# Reading a nanobody interface on a ketosteroid isomerase-like protein

A glutamate stands on a helix of the ketosteroid isomerase-like protein from Caulobacteraceae, a negative charge in the company of leucines and aromatic rings. This protein is the target for a ranked series of nanobody (VHH) variants.

Target sequence: MQHHHLAAVAVLAIAAPASAQTPAAQVSTSEARNVLDAFTAALQQREIRELARLFTPDAAILEGGRYEGPIGQYLDHHLGPELAAFDSFEIKNRKVDIQILGEVAWAREEYDYVIRAKGRQGVVERRGVSTAVLVRRAGAWRIAQLHLSSRAP

Starting nanobody: EVQLVESGGGLVQPGGSLRLSCAASGFSLSYGYSSWVRQAPGKGLEWIGRIYYNADTDYNPSLQSLVTISRDNSKNTLYLQMNSLRAEDTATYYCARGLSSFVGEDIYWGQGTTVTVSS

Co-folded model of the target and the binder:
Amino acid sequence: MQHHHLAAVAVLAIAAPASAQTPAAQVSTSEARNVLDAFTAALQQREIRELARLFTPDAAILEGGRYEGPIGQYLDHHLGPELAAFDSFEIKNRKVDIQILGEVAWAREEYDYVIRAKGRQGVVERRGVSTAVLVRRAGAWRIAQLHLSSRAP
Amino acid sequence: EVQLVESGGGLVQPGGSLRLSCAASGFSLSYGYSSWVRQAPGKGLEWIGRIYYNADTDYNPSLQSLVTISRDNSKNTLYLQMNSLRAEDTATYYCARGLSSFVGEDIYWGQGTTVTVSS
């Protein structure tokens, strides 16, 4: 690594800030953001079929510090039945920070949510956070890894 | 309607073993997670452990050598095996059902079954 000096490089994470992106990067950011928005909408509508198409086939899911396995297992045995047990699921105050480098994007989200579960009186209120890694392949952005967690308000 | 009904409690001598059952209805044990929790007289709730849809288990470290959680999906029944019981294991034992990490806690509870460990 040698010939230069302080010119900067391998630590690309310097953060190319989002302050000024090319039009192509702005479109890619919007496309990647649309996948995250669709995931949020599908959660709130509790529409499990739409969730799978937003992920790569073997996308890794982590939740609350636990590895839940690939997206198919997570949908079939955890998230799907869970969503079916809700009367309503509302996500509020959602904030999304997303960055792109080439065909990879990474995002951090913060939000509040309110759930009404079937057969239970009252609501559950929590603060949620997530991180996601998205990849673009064959012209489409998809979530390749997702970690969700929450805490009491 | 989700229901959880514990059974199998009673009087047992110190050093003995006991298997508690929790019959679930209104949902399937093959998804999400389910837990065992106990409350000794005059004490707070103590989490024993949980079993996930894929049969993985997590245990309270202080109890893990004494208990085993299992289930029978064909009977939709959760089990707690307890061994080497002592007087301090006297408690009401509850099974509970958690829906999701979005909820972050158990939200359906059984009525409990009482275990008394006494000579």

The glutamate is target E82. Numbering runs sequentially along each chain, without an antibody scheme. All structures and binding outcomes here are a model's predictions, not measurements. Each mutant is made from, and compared with, the best nanobody so far, called the incumbent.

## The binder's CDR loops

What happens when Y52Q/F102G removes aromatic rings from CDR2 and CDR3?

Prediction: The pair is computed to be unfavorable. Neither the start nor this mutant can be placed reliably on the target, so contacts cannot explain the result.

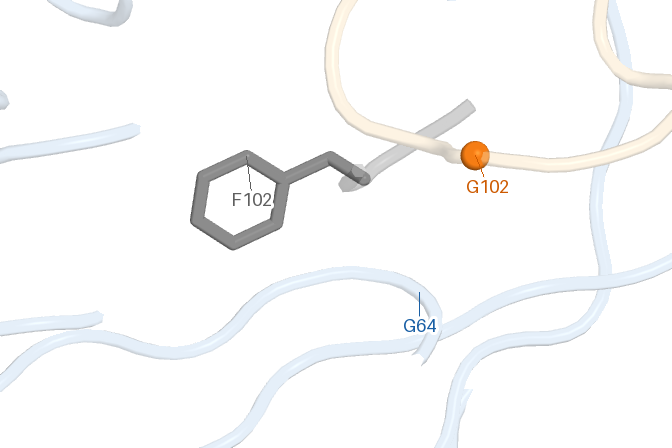
F102G near target G64, with the old binder laid onto the new pose, the old side chain gray, the new residue orange and the target blue. Dashes in these pictures mark polar contacts in a single prediction; the text follows the consensus of the predictions, so the two can differ.

How does S30F/S101P fare, with a ring in CDR1 and a proline in CDR3?

Prediction: Computed affinity decreases. Proline restricts the backbone and removes its amide hydrogen, which might hinder CDR3, but the pose is uncertain and either mutation could be responsible.

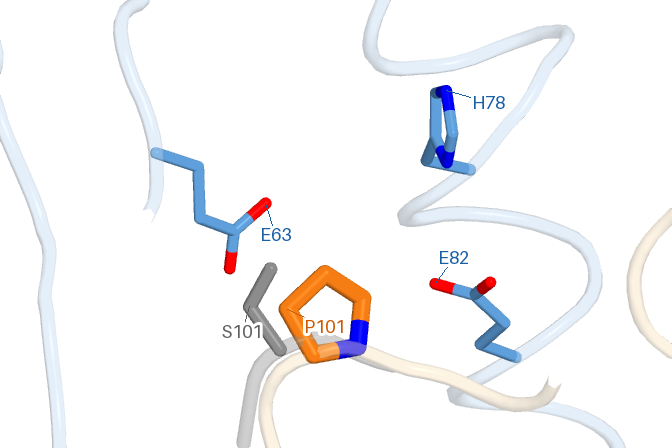
S101P beside target E63, H78 and E82.

What does N54F do by making a polar CDR2 position aromatic?

Prediction: It is expected to reduce affinity. A bulky hydrophobe seems a poor fit here, although no dependable structure shows why.

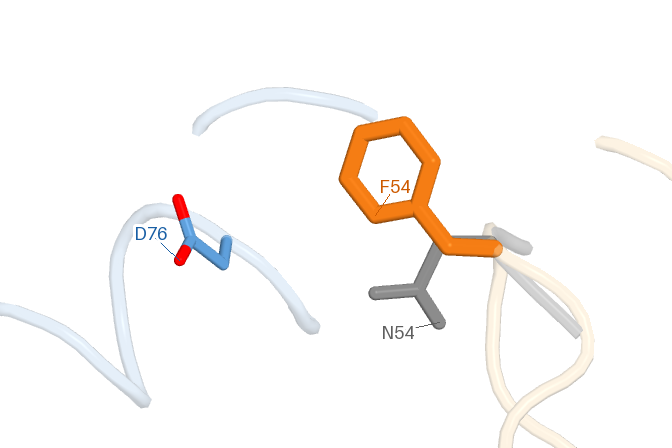
N54F near target D76, with the old binder laid onto the new pose.

And V103D, which puts a charge in CDR3?

Prediction: This mutation is predicted to weaken binding. The pose remains unresolved, but the position may need a nonpolar side chain, since a carboxylate is costly to remove from water.

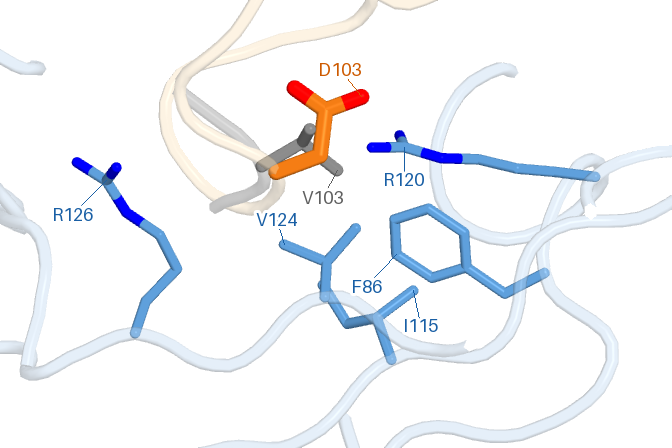
V103D among target F86, I115, R120, V124 and R126.

What follows when S30R/D56N makes CDR1 and CDR2 more positive?

Prediction: The change is predicted to destabilize the complex. The added arginine and the lost acid cannot be judged separately, and no trustworthy contacts are available.

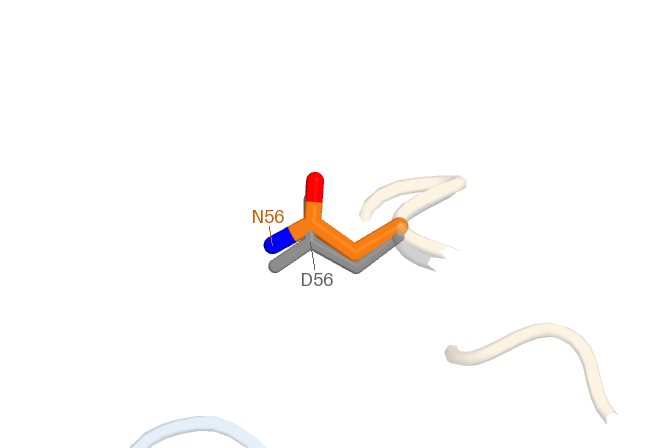
D56N, with the old binder laid onto the new pose and no target residue close enough to draw.

How does CDR3 respond to the adjacent opposite charges of S101E/F102K?

Prediction: Modelled affinity decreases. Losing the ring or adding either charge could be the cause, and the uncertain placement leaves this open.

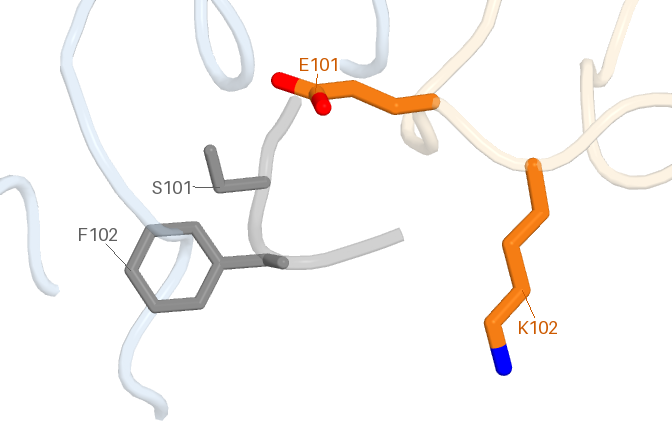
S101E/F102K, with the old binder laid onto the new pose and no target residue within drawing range.

What about S101H alone?

Prediction: Expected affinity is about the same, and the start remains the incumbent. This CDR3 position apparently tolerates a larger side chain, at least while the binding mode is unsettled.

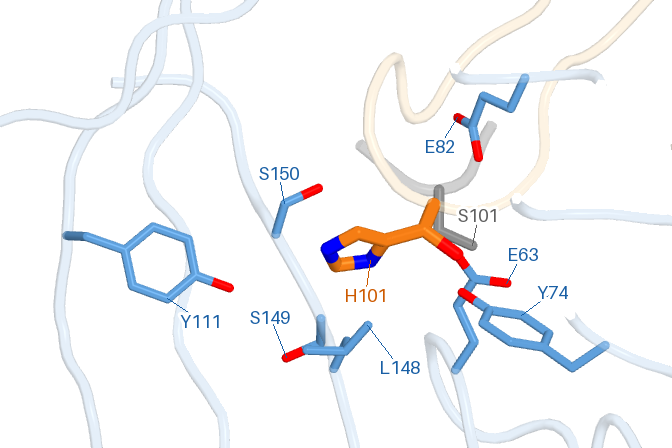
S101H with target E63, Y74, E82 and L148 among its neighbors.

What comes of N54D/F102D, adding acids to CDR2 and CDR3?

Prediction: Together they are expected to reduce affinity, again without a reliable pose. Every mutant so far that drops the ring at binder position 102 has ranked lower, though each carries a second mutation.

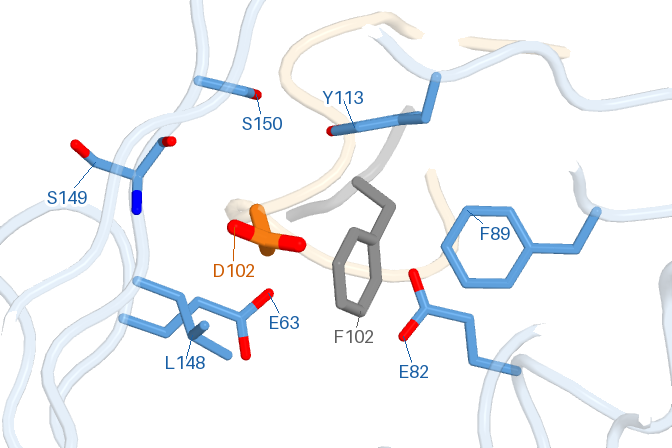
F102D near target E63, E82, F89 and Y113.

Where does S30H/F102W rank, with histidine in CDR1 and a larger ring in CDR3?

Prediction: Computed binding is essentially unchanged, so the incumbent stays. The geometry is still doubtful, but the result fits a preference for aromatics at binder position 102.

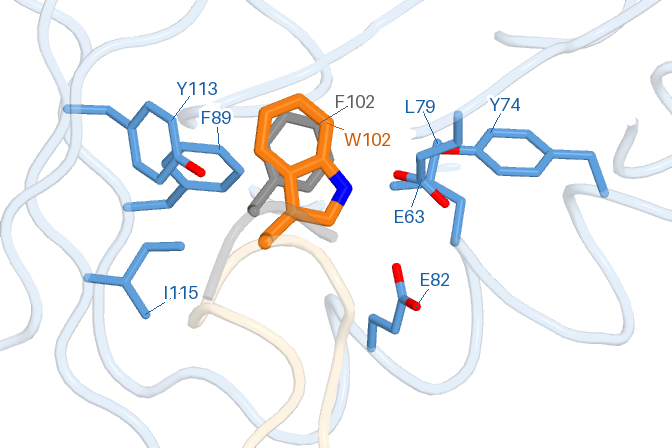
F102W near target Y74, L79, E82, F89 and Y113.

What is the effect of Y52H/G104L, which shrinks a CDR2 ring and adds bulk to CDR3?

Prediction: The pair is computed to be roughly neutral and is not kept. With no settled pose, both mutations may be tolerated, or their effects may cancel.

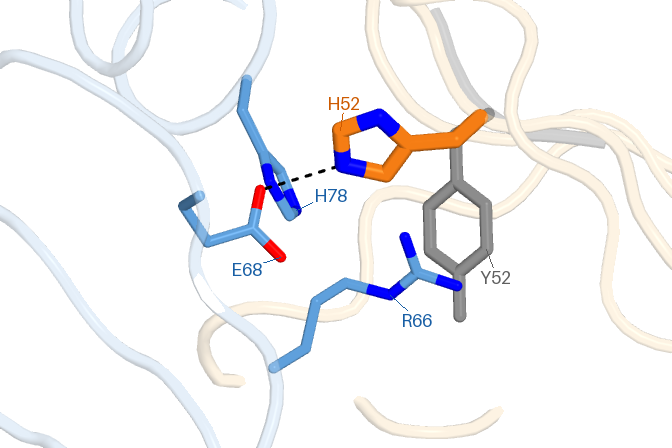
Y52H beside target R66, E68 and H78.

How does N54D/S100G perform, pairing a CDR2 acid with a CDR3 glycine?

Prediction: It is predicted to strengthen binding and becomes the incumbent. The nanobody now has a well-defined pose, in which its D54 forms a salt bridge with R66 on a target strand. Binder G100 only grazes target H78 and E82, so any benefit from it may lie in backbone freedom. Neither mutation is isolated, but the earlier N54D/F102D result now looks more likely to reflect F102D.

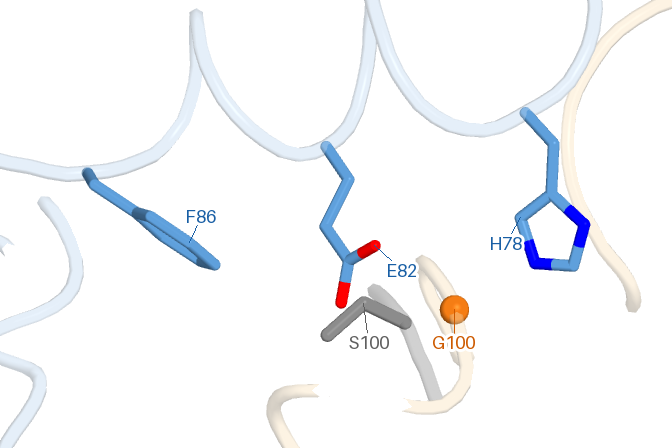
S100G near target H78, E82 and F86.

## CDR1 and the target's helical surface

What happens when Y31D trades a CDR1 ring for a short acid?

Prediction: Modelled affinity increases, and D31 is carried forward. Binder Y31 lies against target D76, H77 and P81, whereas D31 keeps the P81 contact and hydrogen-bonds to H77. A carboxylate plausibly suits this spot because histidine can donate a hydrogen bond to it.

More distant shifts may contribute. Binder L99 now meets target F86, binder V103 meets target I115, and the backbone of binder S101 bonds to target H78. Binder Y53 loses its hydrogen bond to target Q73.

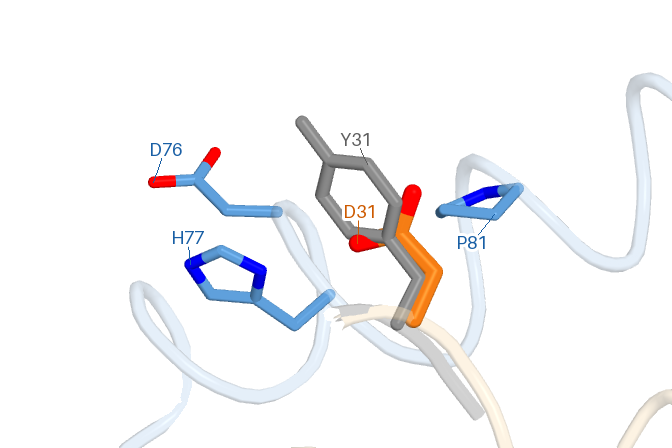
Y31D beside target D76, H77 and P81.

## CDR3 around target E82, and the flanking loops

What does F102Y/G104N do by adding polar groups to CDR3?

Prediction: The pair is predicted to stabilize the complex, and both mutations join the incumbent. Like the phenylalanine, binder Y102 nestles against target L43, L79, E82, F89, Y113 and L148, with its backbone bonded to E82 and Y113.

Binder G104 merely brushes target R126, while N104 hydrogen-bonds to target E63 and S150. Meanwhile binder S101 gives up its bonds to target E63. The new contacts belong to the asparagine, but no mutant separates its contribution from the tyrosine's.

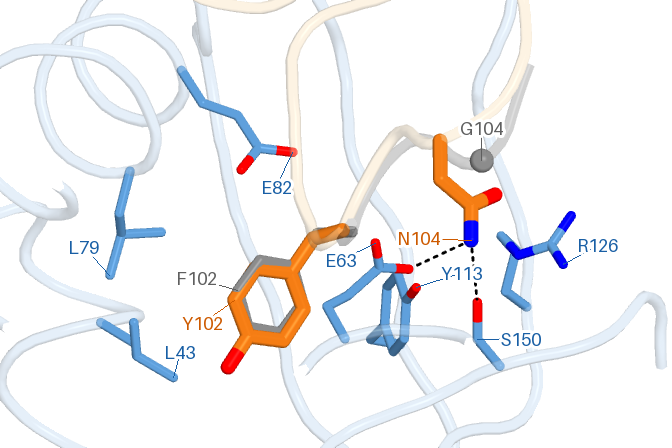
F102Y/G104N with target L43, E63, L79, E82, Y113, R126 and S150.

How does D31Q/Y102A fare, with an amide in CDR1 and a methyl group in CDR3?

Prediction: Computed affinity decreases sharply. The mutant can no longer be placed with confidence. It lacks both the acid that bonds to target H77 and the ring that sits among target L43, L79, F89 and Y113. Vacating that hydrophobic pocket is a likely cost, though D31Q may share the blame.

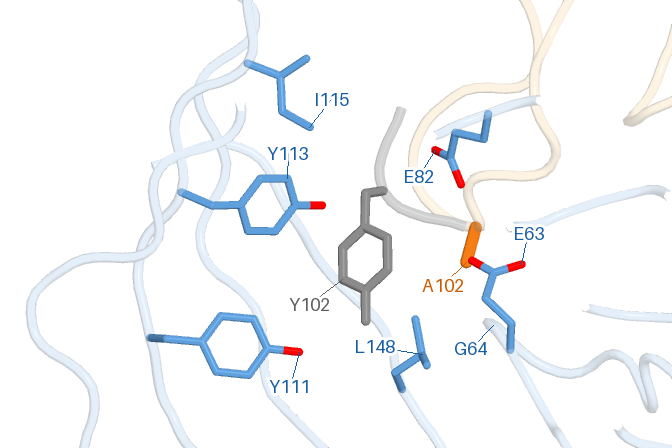
Y102A near target E82, Y111, Y113, I115 and L148, with the mutant laid onto the earlier design's pose.

What if S101G removes the side chain next to binder Y102?

Prediction: This mutation is expected to enhance affinity and enters the incumbent. Binder S101 hydrogen-bonds to target Y74 and, through its backbone, to E82. Glycine gives up the Y74 bond, but its backbone engages both target H78 and E82.

Further along, binder N104 settles against target R126 and binder E105 gains a salt bridge with target R120. Packing is lost between binder V103 and target V124, and between binder Y108 and target R120. Because histidine at position 101 is neutral in the starting design, glycine's flexibility is a likelier explanation than size alone.

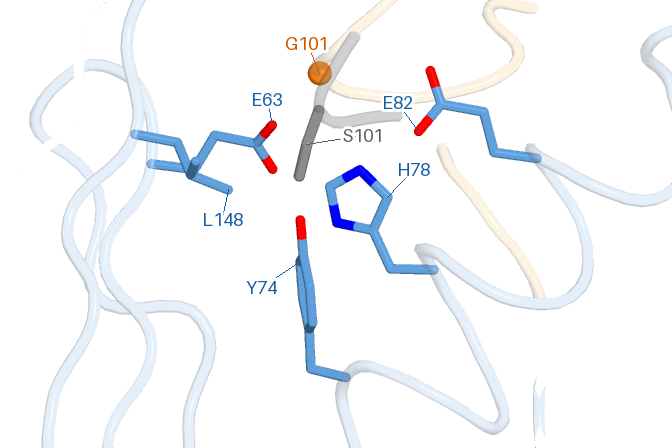
S101G among target E63, Y74, H78, E82 and L148.

What results when D54N/G101A neutralizes a CDR2 acid and adds a methyl group to CDR3?

Prediction: The combination is computed to be unfavorable. Binder N54 only skims target Q73, and the salt bridge from this position to target R66 is gone, although binder D58 forms one instead. The backbone of binder A101 keeps its bond to target E82 but exchanges H78 for E63.

Binder E105 and I107 both release target R120. Binder V103 regains target V124, and binder N104 switches from packing to hydrogen bonding with target R126. These replacements apparently fall short, and either mutation could account for the deficit.

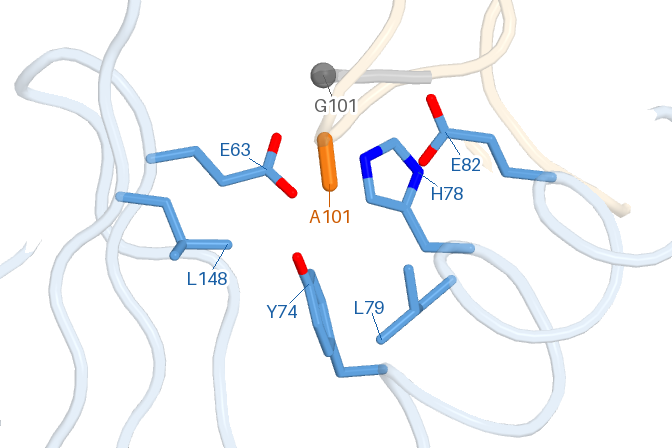
G101A near target E63, Y74, H78, L79, E82 and L148.

What is the outcome of Y53Q/Y102F, which replaces tyrosines in CDR2 and CDR3?

Prediction: It is predicted to weaken binding greatly. Binder Y53 rests against target E68, Q73, H77 and H78, and hydrogen-bonds to the side chain and backbone of E68. Glutamine retains only the side-chain bond, and the backbone of binder S30 also loses its bond to target H77.

Binder F102 preserves the tyrosine's contacts and adds target L148. This points toward Y53Q as the main cost, though it is not tested alone.

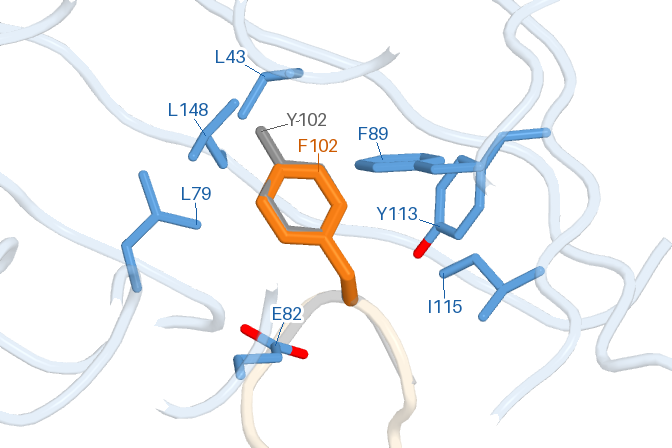
Y102F among target L43, L79, E82, F89, Y113, I115 and L148.

## The whole interface

The best design carries Y31D/N54D/S100G/S101G/F102Y/G104N. Its predicted affinity is far above that of the start, and its interface is modelled with confidence.

Final nanobody: EVQLVESGGGLVQPGGSLRLSCAASGFSLSDGYSSWVRQAPGKGLEWIGRIYYDADTDYNPSLQSLVTISRDNSKNTLYLQMNSLRAEDTATYYCARGLGGYVNEDIYWGQGTTVTVSS

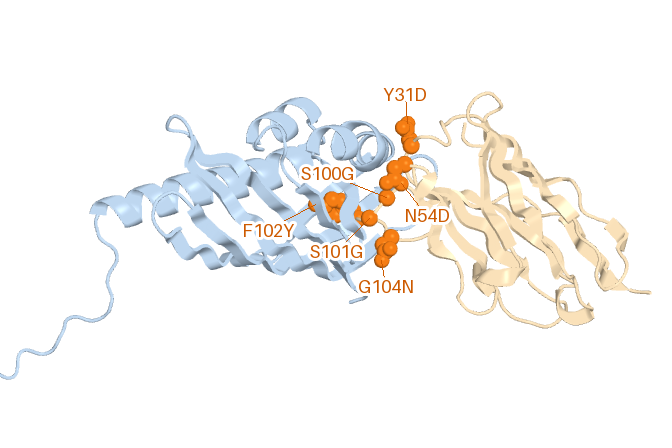
The final complex, with the target pale blue, the binder pale orange and side chains that differ from the start as orange spheres.

In CDR3, the predictions favor an aromatic ring at position 102, set among target L43, L79, F89 and Y113, while the backbone of binder residues 101 to 103 hydrogen-bonds to target E82. Glycine is favored at 101 and, with less direct evidence, at 100. Nonpolar binder L99 and V103 cover target F86, binder N104 lies against target R126, and acidic binder E105 pairs with target R120.

In the other loops, they favor aspartate at 31 facing target H77, tyrosine at 53 spanning target E68 and the histidines H77 and H78, and acids at 54 and 56 beside target R66.

The clearest things to avoid, each predicted to be unfavorable on its own, are phenylalanine at binder position 54 and aspartate at 103. Paired mutations also argue against losing the ring at 53 or 102, neutralizing the CDR2 acids, and placing proline or glutamate at 101.